Editing a nanobody against a Pseudomonas carrier domain

The binder covers a patch of helices and loops on a carrier domain-containing protein from Pseudomonas, where hydrophobic side chains lie among polar and acidic ones. The structures and binding effects described here may be plausible, but all are computed and none is measured.

Target sequence: MSFDTKMVDRHTVLAQVNHLMKEVAPQSVQDNPNLSFLEAGIDSMKLMLLVTRLEDQFQVEFQTDHLAPQFLGSPASVTALLLDHYLTV

Starting nanobody: DVQLVESGGGLVQPGGSLRLSCAYSGSISNPFSMDWYRQAPGKERELVAGILVGGEGYADSTNYADSVKGRFTISRDSAKNTVYLQMNSLKPEDTAVYYCNALVFIRGKLYLYWGQGTQVTVSS

This is the structural model for those sequences.
């Protein structure tokens, strides 16, 4: 018996992003990945921690051009950013 | 060097209005986000309002504590490097020191900066 797991598919990455959100903000809204982090209950202090945790989890350093809400403003946008620009093979 | 300076606090009667300003300076062009917090004597600091600064072609995102929704409005003027908190229909329970902070990206790292605070007192 062998299990093959895609480590970089969208659902896996989004699940990891949601896990980190819950770690930094246990009371944040988790059921709408298109909701901005701020609207989900993640203030500036928690967002700073979240970005640090994301960089550590995925072993990336976000580039200056990507430090904007279209990329880092929601779970969905972060997931897309990681898949499109940082987790490519 | 980044500095945040709050202003606009003071004494106001219940039902009155105040506009707080948080001016930022130093080598930041745009913060990633800015928040207003408040802390009343003997209480924990609480988030009042926040703004996530939109990039080119994207609107800002805002959020408010339930206790201030419909009464307070956060906004920004990037030309003046300032974020505002318009506070209407003020109540005695809004009495607190109000702080702003800014989350800023500088040379590959995020930093969180705080102002020194401005006192708001709502009393009859």
């Amino acid at each position: 018996m062998s299990f093959d797991t895609k480590m970089v598919d969208r659902h896996t990455v989004l699940a990891q992003v949601n896990h980190l959100m819950k770690e930094v903000a246990p009371q944040s809204v988790q059921d709408n990945p298109n909701l901005s982090f701020l609207e989900a209950g993640i203030d500036s202090m928690k967002l700073m921690l979240l970005v640090t945790r994301l960089e550590d989890q995925f072993q990336v350093e976000f580039q200056t051009d990507h430090l904007a809400p279209q990329f880092l403003g929601s779970p969905a946008s972060v997931t897309a950013l990681l898949l499109d620009h940082y987790l490519t093979v | 060097d980044v500095q945040l300076v709050e202003s606009g606090g003071g004494l106001v009667q219940p039902g009155g209005s105040l506009r707080l300003s948080c001016a930022y300076s130093g080598s930041i062009s745009n913060p990633f986000s800015m928040d207003w917090y408040r802390q009343a004597p003997g209480k924990e600091r609480e988030l009042v309002a926040g703004i996530l600064v939109g990039g080119e072609g994207y609107a800002d995102s805002t959020n408010y504590a339930d206790s201030v929704k419909g009464r307070f409005t956060i906004s920004r003027d990037s030309a003046k490097n300032t974020v505002y908190l318009q506070m209407n229909s003020l109540k005695p329970e809004d009495t607190a020191v109000y702080y702003c902070n800014a989350l800023v990206f500088i040379r590959g790292k995020l930093y969180l900066y705080w102002g020194q605070g401005t006192q708001v007192t709502v009393s009859s």

Residues are numbered sequentially along each chain, not by an antibody scheme. Each step edits the working design, the best so far, and is compared with it.

1. What does Gly54 to Ser do to the binder's predicted affinity? It raises it greatly. In CDR2, glycine has no steady target contact, while serine grazes the target's Pro69 and Gln70. The binder's Gly55 gains a backbone hydrogen bond to Gln70, and its Leu112 meets the target's Met48. Serine may steady the loop, being less flexible than glycine. The edit is kept.

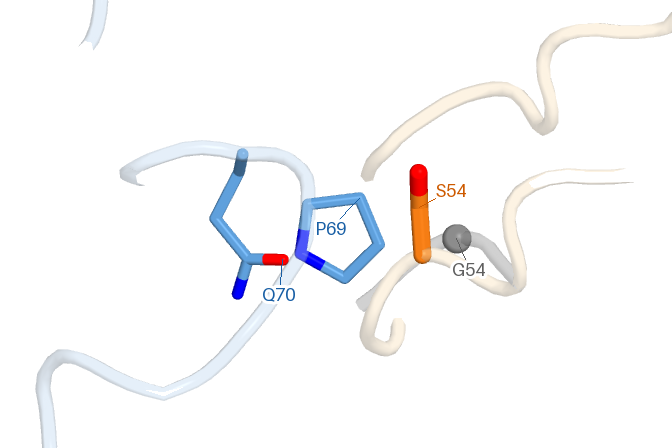
Gly54 to Ser beside the target's Pro69 and Gln70, with the old side chain gray, the new one orange and target residues blue. Dashes in these pictures mark polar contacts in a single prediction; a bond that most other predictions lack is treated as absent in the text.

2. Is the variant with Phe32 to Tyr and Leu103 to Tyr a stronger binder? No, it is predicted to be far weaker. Phe32 in CDR1 lies against the target's Leu47, Leu67, Ala68, Pro69 and Leu72, and Leu103 in CDR3 against Leu47 and Met48. The variant cannot be placed reliably. Hydroxyl groups may suit this greasy surface poorly, but neither edit can be singled out.

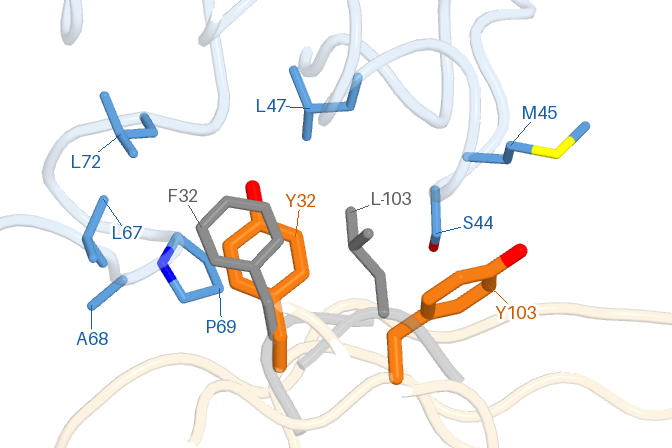
Phe32 to Tyr and Leu103 to Tyr near the target's Met45, Leu47, Leu67 and Leu72.

3. Is Tyr58 to His a gain or a loss for binding? A loss, by prediction. Either ring at this CDR2 position rests against the target's Gln70, but the binder's Gly55 loses its hydrogen bond to that residue. The larger tyrosine may support the loop better.

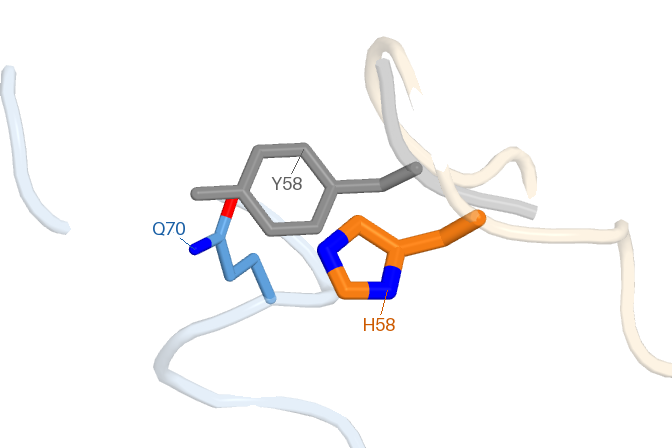
Tyr58 to His beside the target's Gln70.

4. Would I regret ordering Phe32 to Leu? Probably, as predicted binding gets much worse. The phenyl ring's contacts, from the target's Leu47 to Leu72, give way to an uncertain binding arrangement. Leucine is also hydrophobic, so the ring's size and flat shape appear to matter.

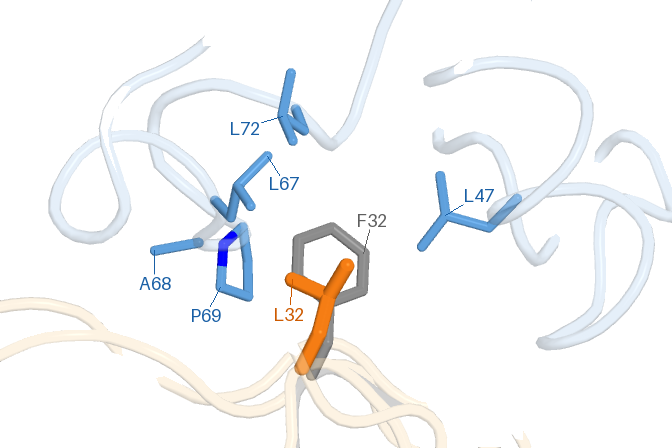
Phe32 to Leu among the target's Leu47, Leu67, Ala68, Pro69 and Leu72.

5. How does Leu52 to Asn affect computed affinity? It lowers it sharply. This CDR2 leucine nestles against the target's Leu38, Pro69 and Gly73, whereas the asparagine variant has no dependable placement. A polar amide is probably a poor match for these nonpolar neighbors.

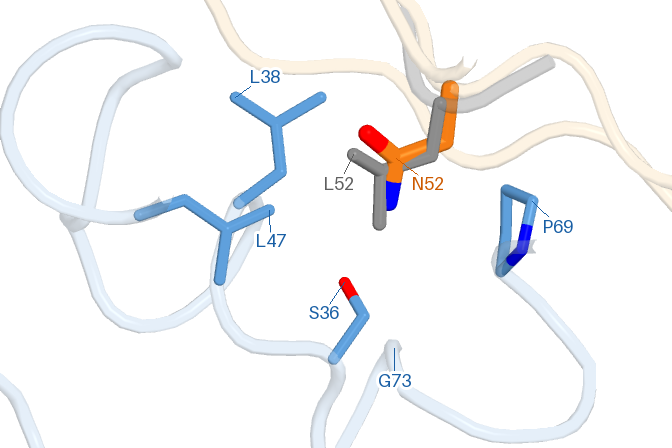
Leu52 to Asn near the target's Leu38, Pro69 and Gly73.

6. Does Leu52 to His make a stronger binder? No, a much weaker one in the model. Leucine's fit against the same target residues is again replaced by an uncertain complex. Histidine offers bulk, but its ring may be too polar here.

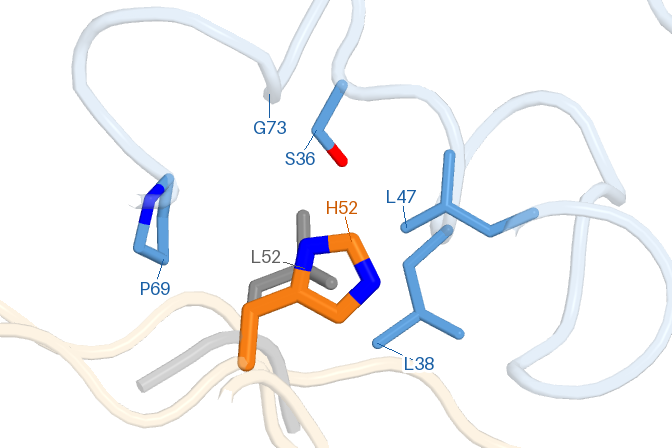
Leu52 to His near the target's Leu38, Pro69 and Gly73.

7. Do Val53 to Leu and Gly108 to Arg add up to a gain or a loss? A predicted gain. In CDR2, leucine only brushes the target's Pro69, as valine does. In CDR3, glycine just reaches the target's Leu67, while arginine lies along Leu67 and Glu61, forms a salt bridge with Glu61, and hydrogen bonds to the backbone of Glu61 and Phe62. These contacts suggest arginine contributes, though neither edit is tested alone. Both are kept.

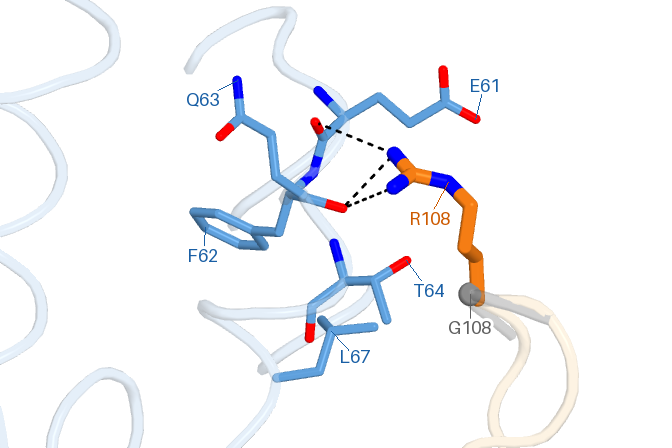
Gly108 to Arg beside the target's Glu61, Phe62 and Leu67.

8. Is Asp35 to Ser an order I would regret? Not really, as predicted binding is about unchanged. This CDR1 aspartate hydrogen bonds to the target's Ser44 but sits near the like-charged Asp43. Serine removes that charge and only skims Ser44. The binder's Tyr37 and Asn101 gain bonds to Ser44, while its Ser33 loses one and Tyr37 lets go of the target's Asp43 and Met45. The changes seem to cancel, and Asp35 stays.

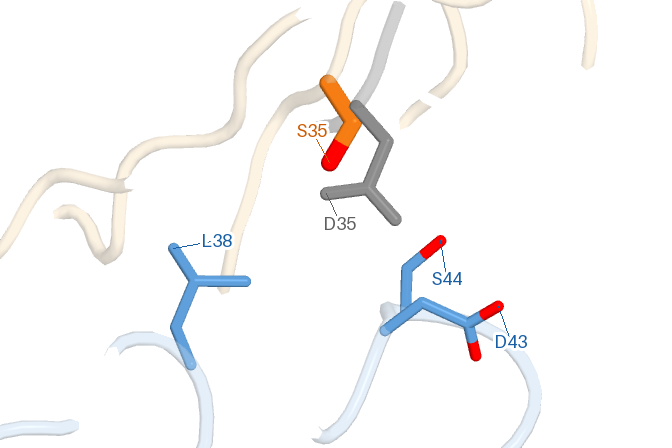
Asp35 to Ser beside the target's Asp43 and Ser44.

9. What do Phe32 to Leu and Leu112 to Tyr do to affinity? The prediction falls steeply. Phe32 fills its hydrophobic site and Leu112 in CDR3 touches the target's Met45, but the variant's position is unresolved. Phe32 to Leu is damaging alone in step 4, so this says little about Tyr112.

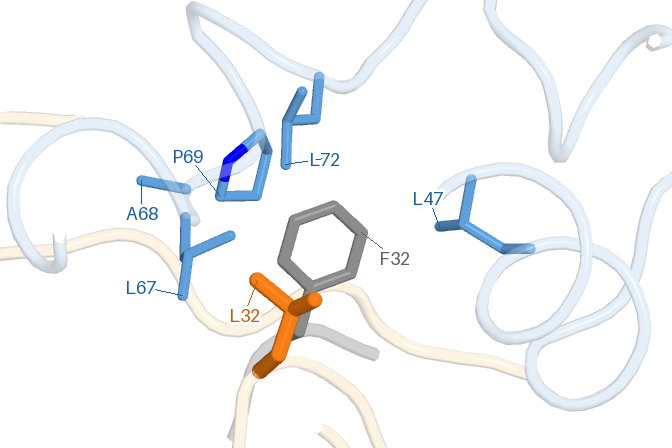
Phe32 to Leu among the target's Leu47, Leu67, Pro69 and Leu72.

10. Is the Leu53 to Asp variant a stronger binder? No, it is expected to be far weaker. Leucine makes only glancing contact with the target's Pro69, yet aspartate leaves no trustworthy model of the complex. So light a contact does not explain the loss; the charge may disturb CDR2.

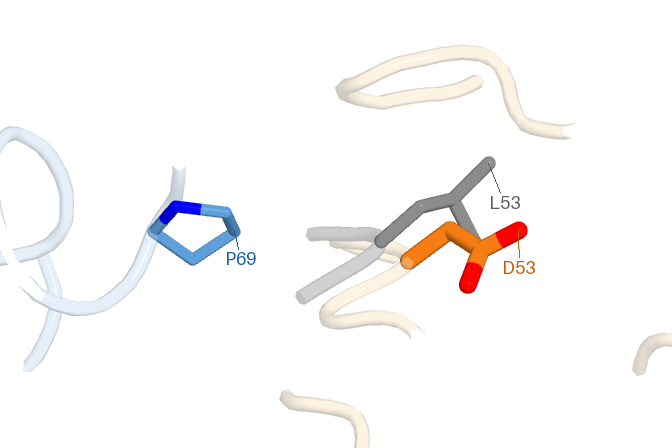
Leu53 to Asp beside the target's Pro69.

11. Would you call Leu52 to Glu a gain or a loss? A large predicted loss. Glutamate keeps leucine's contacts with the target's Leu38 and Pro69 and adds a hydrogen bond to the Leu38 backbone, while the binder's Arg108 leaves the target's Leu67. The new bond probably cannot repay the cost of burying a charge.

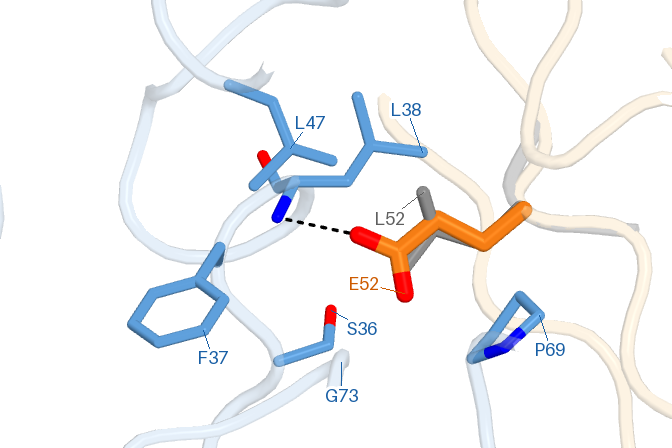
Leu52 to Glu near the target's Leu38, Pro69 and Gly73.

12. Would I be sorry to order Phe32 to Trp with Asp35 to Glu? Probably, since computed binding is far worse. Phe32's hydrophobic contacts and Asp35's bonds to the target's Ser44 give way to an unreliable placement. Both replacements are larger and may crowd the interface, but their effects cannot be separated.

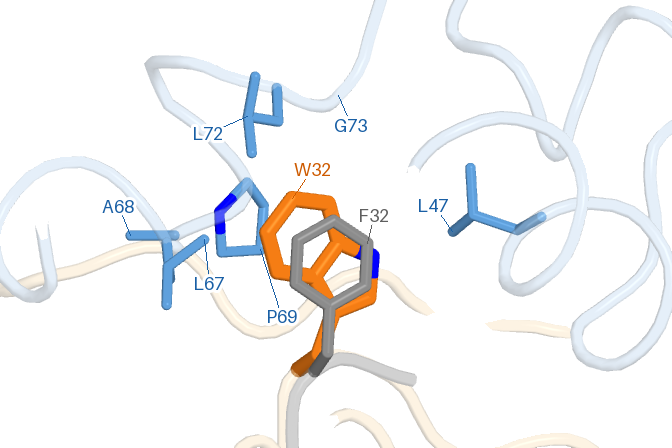
Phe32 to Trp among the target's Leu47, Leu67, Pro69 and Leu72.

13. What happens to affinity with Leu52 to Tyr and Asn101 to Thr? It holds about steady in the prediction. Tyrosine keeps the target's Leu38 and Pro69, adds Ser36 and Gly73, and hydrogen bonds to the Leu38 backbone. In CDR3, threonine gives up asparagine's faint contact with the target's Ser44 and Met45. The binder's Ser33, Asp35 and Tyr37 each lose a hydrogen bond. Tyrosine's broad nonpolar face seems an acceptable substitute in this pairing, but neither edit is kept.

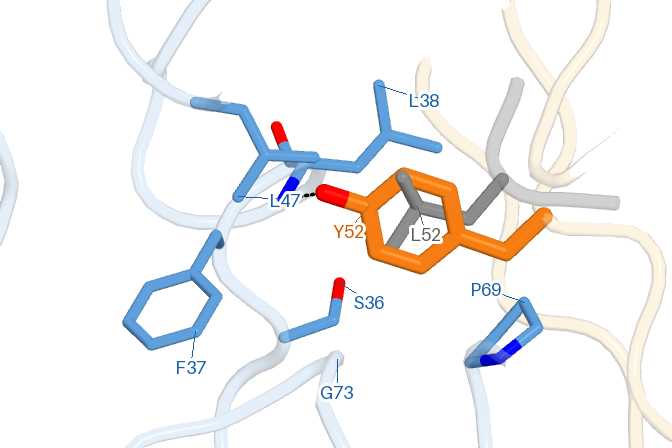
Leu52 to Tyr near the target's Ser36, Leu38, Pro69 and Gly73.

14. Do Leu53 to Phe and Leu112 to Asn give a stronger binder? No, the model makes it far weaker. Phenylalanine grazes the target's Pro69 as leucine does, and asparagine keeps the target's Met45 and adds Met48. The contacts do not explain the drop, which could come from extra bulk in CDR2 or an amide against methionines.

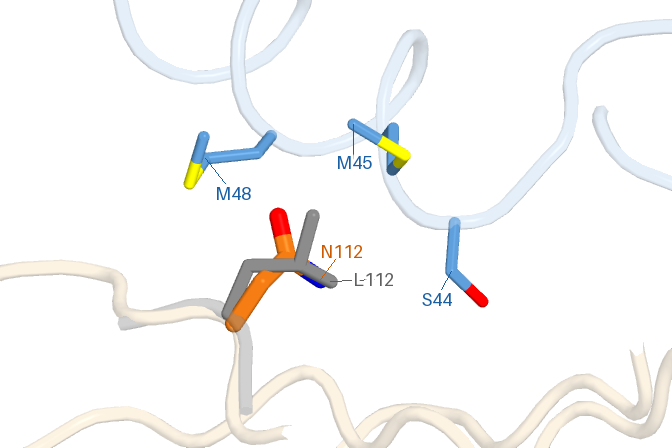
Leu112 to Asn beside the target's Ser44, Met45 and Met48.

15. Does Leu52 to Gly count as a gain or a loss? A heavy loss, as computed. Glycine scarcely reaches the target's Leu38 and Pro69, which leucine covers. The binder's Arg108 and Trp114 also lose the target's Leu67 and Met45, respectively. Removing the side chain likely leaves a gap.

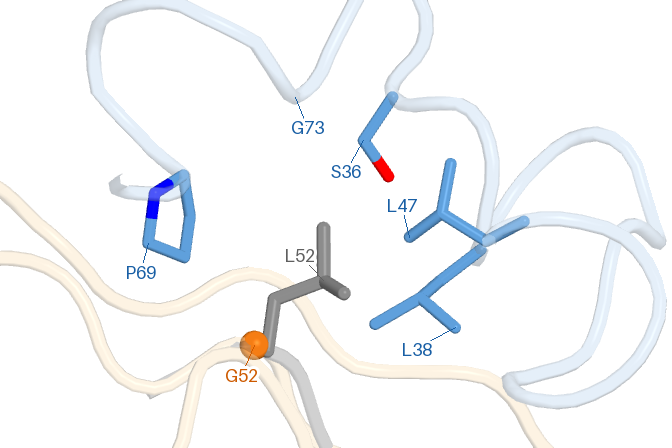
Leu52 to Gly near the target's Leu38 and Pro69.

16. Would I regret ordering Phe32 to Trp with Leu103 to Val? Probably, for predicted binding is much worse. Both original residues press against the target's Leu47 and its neighbors, and the variant has no convincing placement. Tryptophan may be too large or valine too short; neither is tried alone.

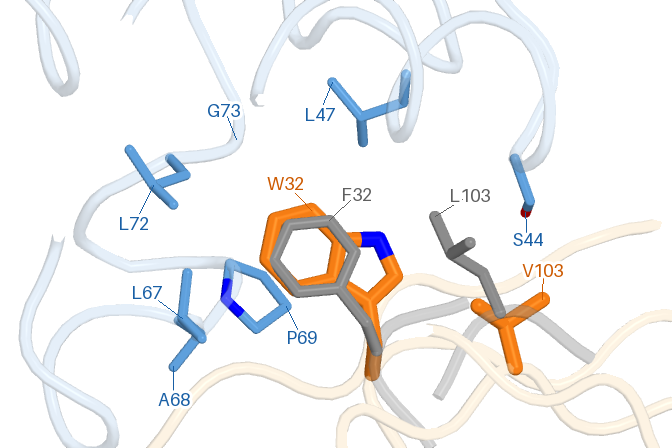
Phe32 to Trp and Leu103 to Val near the target's Leu47, Leu67 and Leu72.

17. What does Leu110 to Gly do to predicted affinity? It raises it. This CDR3 leucine lies against the target's Met48 and Val51, while glycine only brushes Met48. The binder's Phe105 now reaches Val51, its Arg108 meets the target's Gln63, and its Ser61 hydrogen bonds to the target's Glu39. Losing bulk may let the loop settle more closely. The edit is kept.

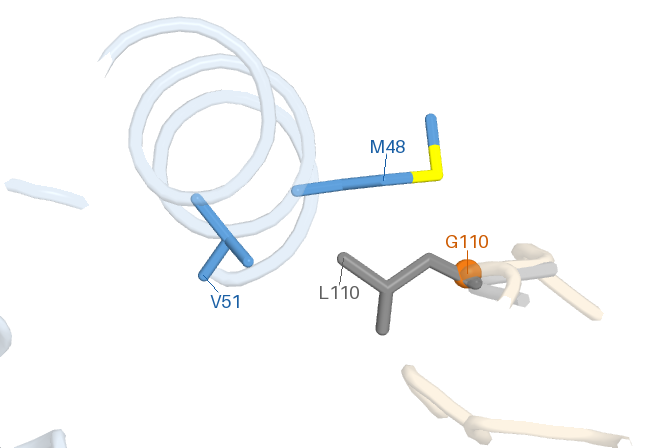
Leu110 to Gly beside the target's Met48 and Val51.

The best design overall carries Val53 to Leu, Gly54 to Ser, Gly108 to Arg and Leu110 to Gly. It is predicted to bind far better than the start, with a confidently modelled interface.

Final nanobody: DVQLVESGGGLVQPGGSLRLSCAYSGSISNPFSMDWYRQAPGKERELVAGILLSGEGYADSTNYADSVKGRFTISRDSAKNTVYLQMNSLKPEDTAVYYCNALVFIRRKGYLYWGQGTQVTVSS

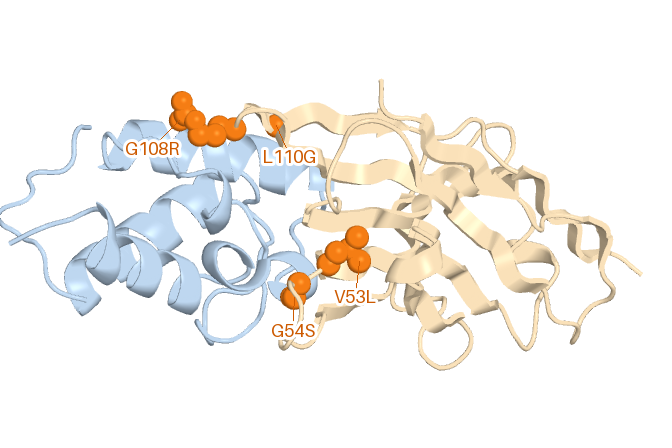
The final complex, with the target pale blue, the binder pale orange and side chains that differ from the start as orange spheres.

What does this target want from a binder? The predictions favor a hydrophobic core, with phenylalanine at binder position 32 against the target's Leu67, Ala68, Pro69 and Leu72, and leucine, or possibly tyrosine, at 52 against Leu38 and Pro69. The binder's Leu103, Phe105 and Leu112 cover the target helix running through Met45, Met48 and Val51, though none is edited alone.

Around that core, the predictions favor binder Ser54 and Tyr58 near the target's Gln70, Arg108 facing its Glu61 (tested only with Leu53), and glycine at 110. Position 35 tolerates aspartate or serine. They argue against replacing Phe32, putting a strongly polar, charged or tiny residue at 52, and placing aspartate at 53.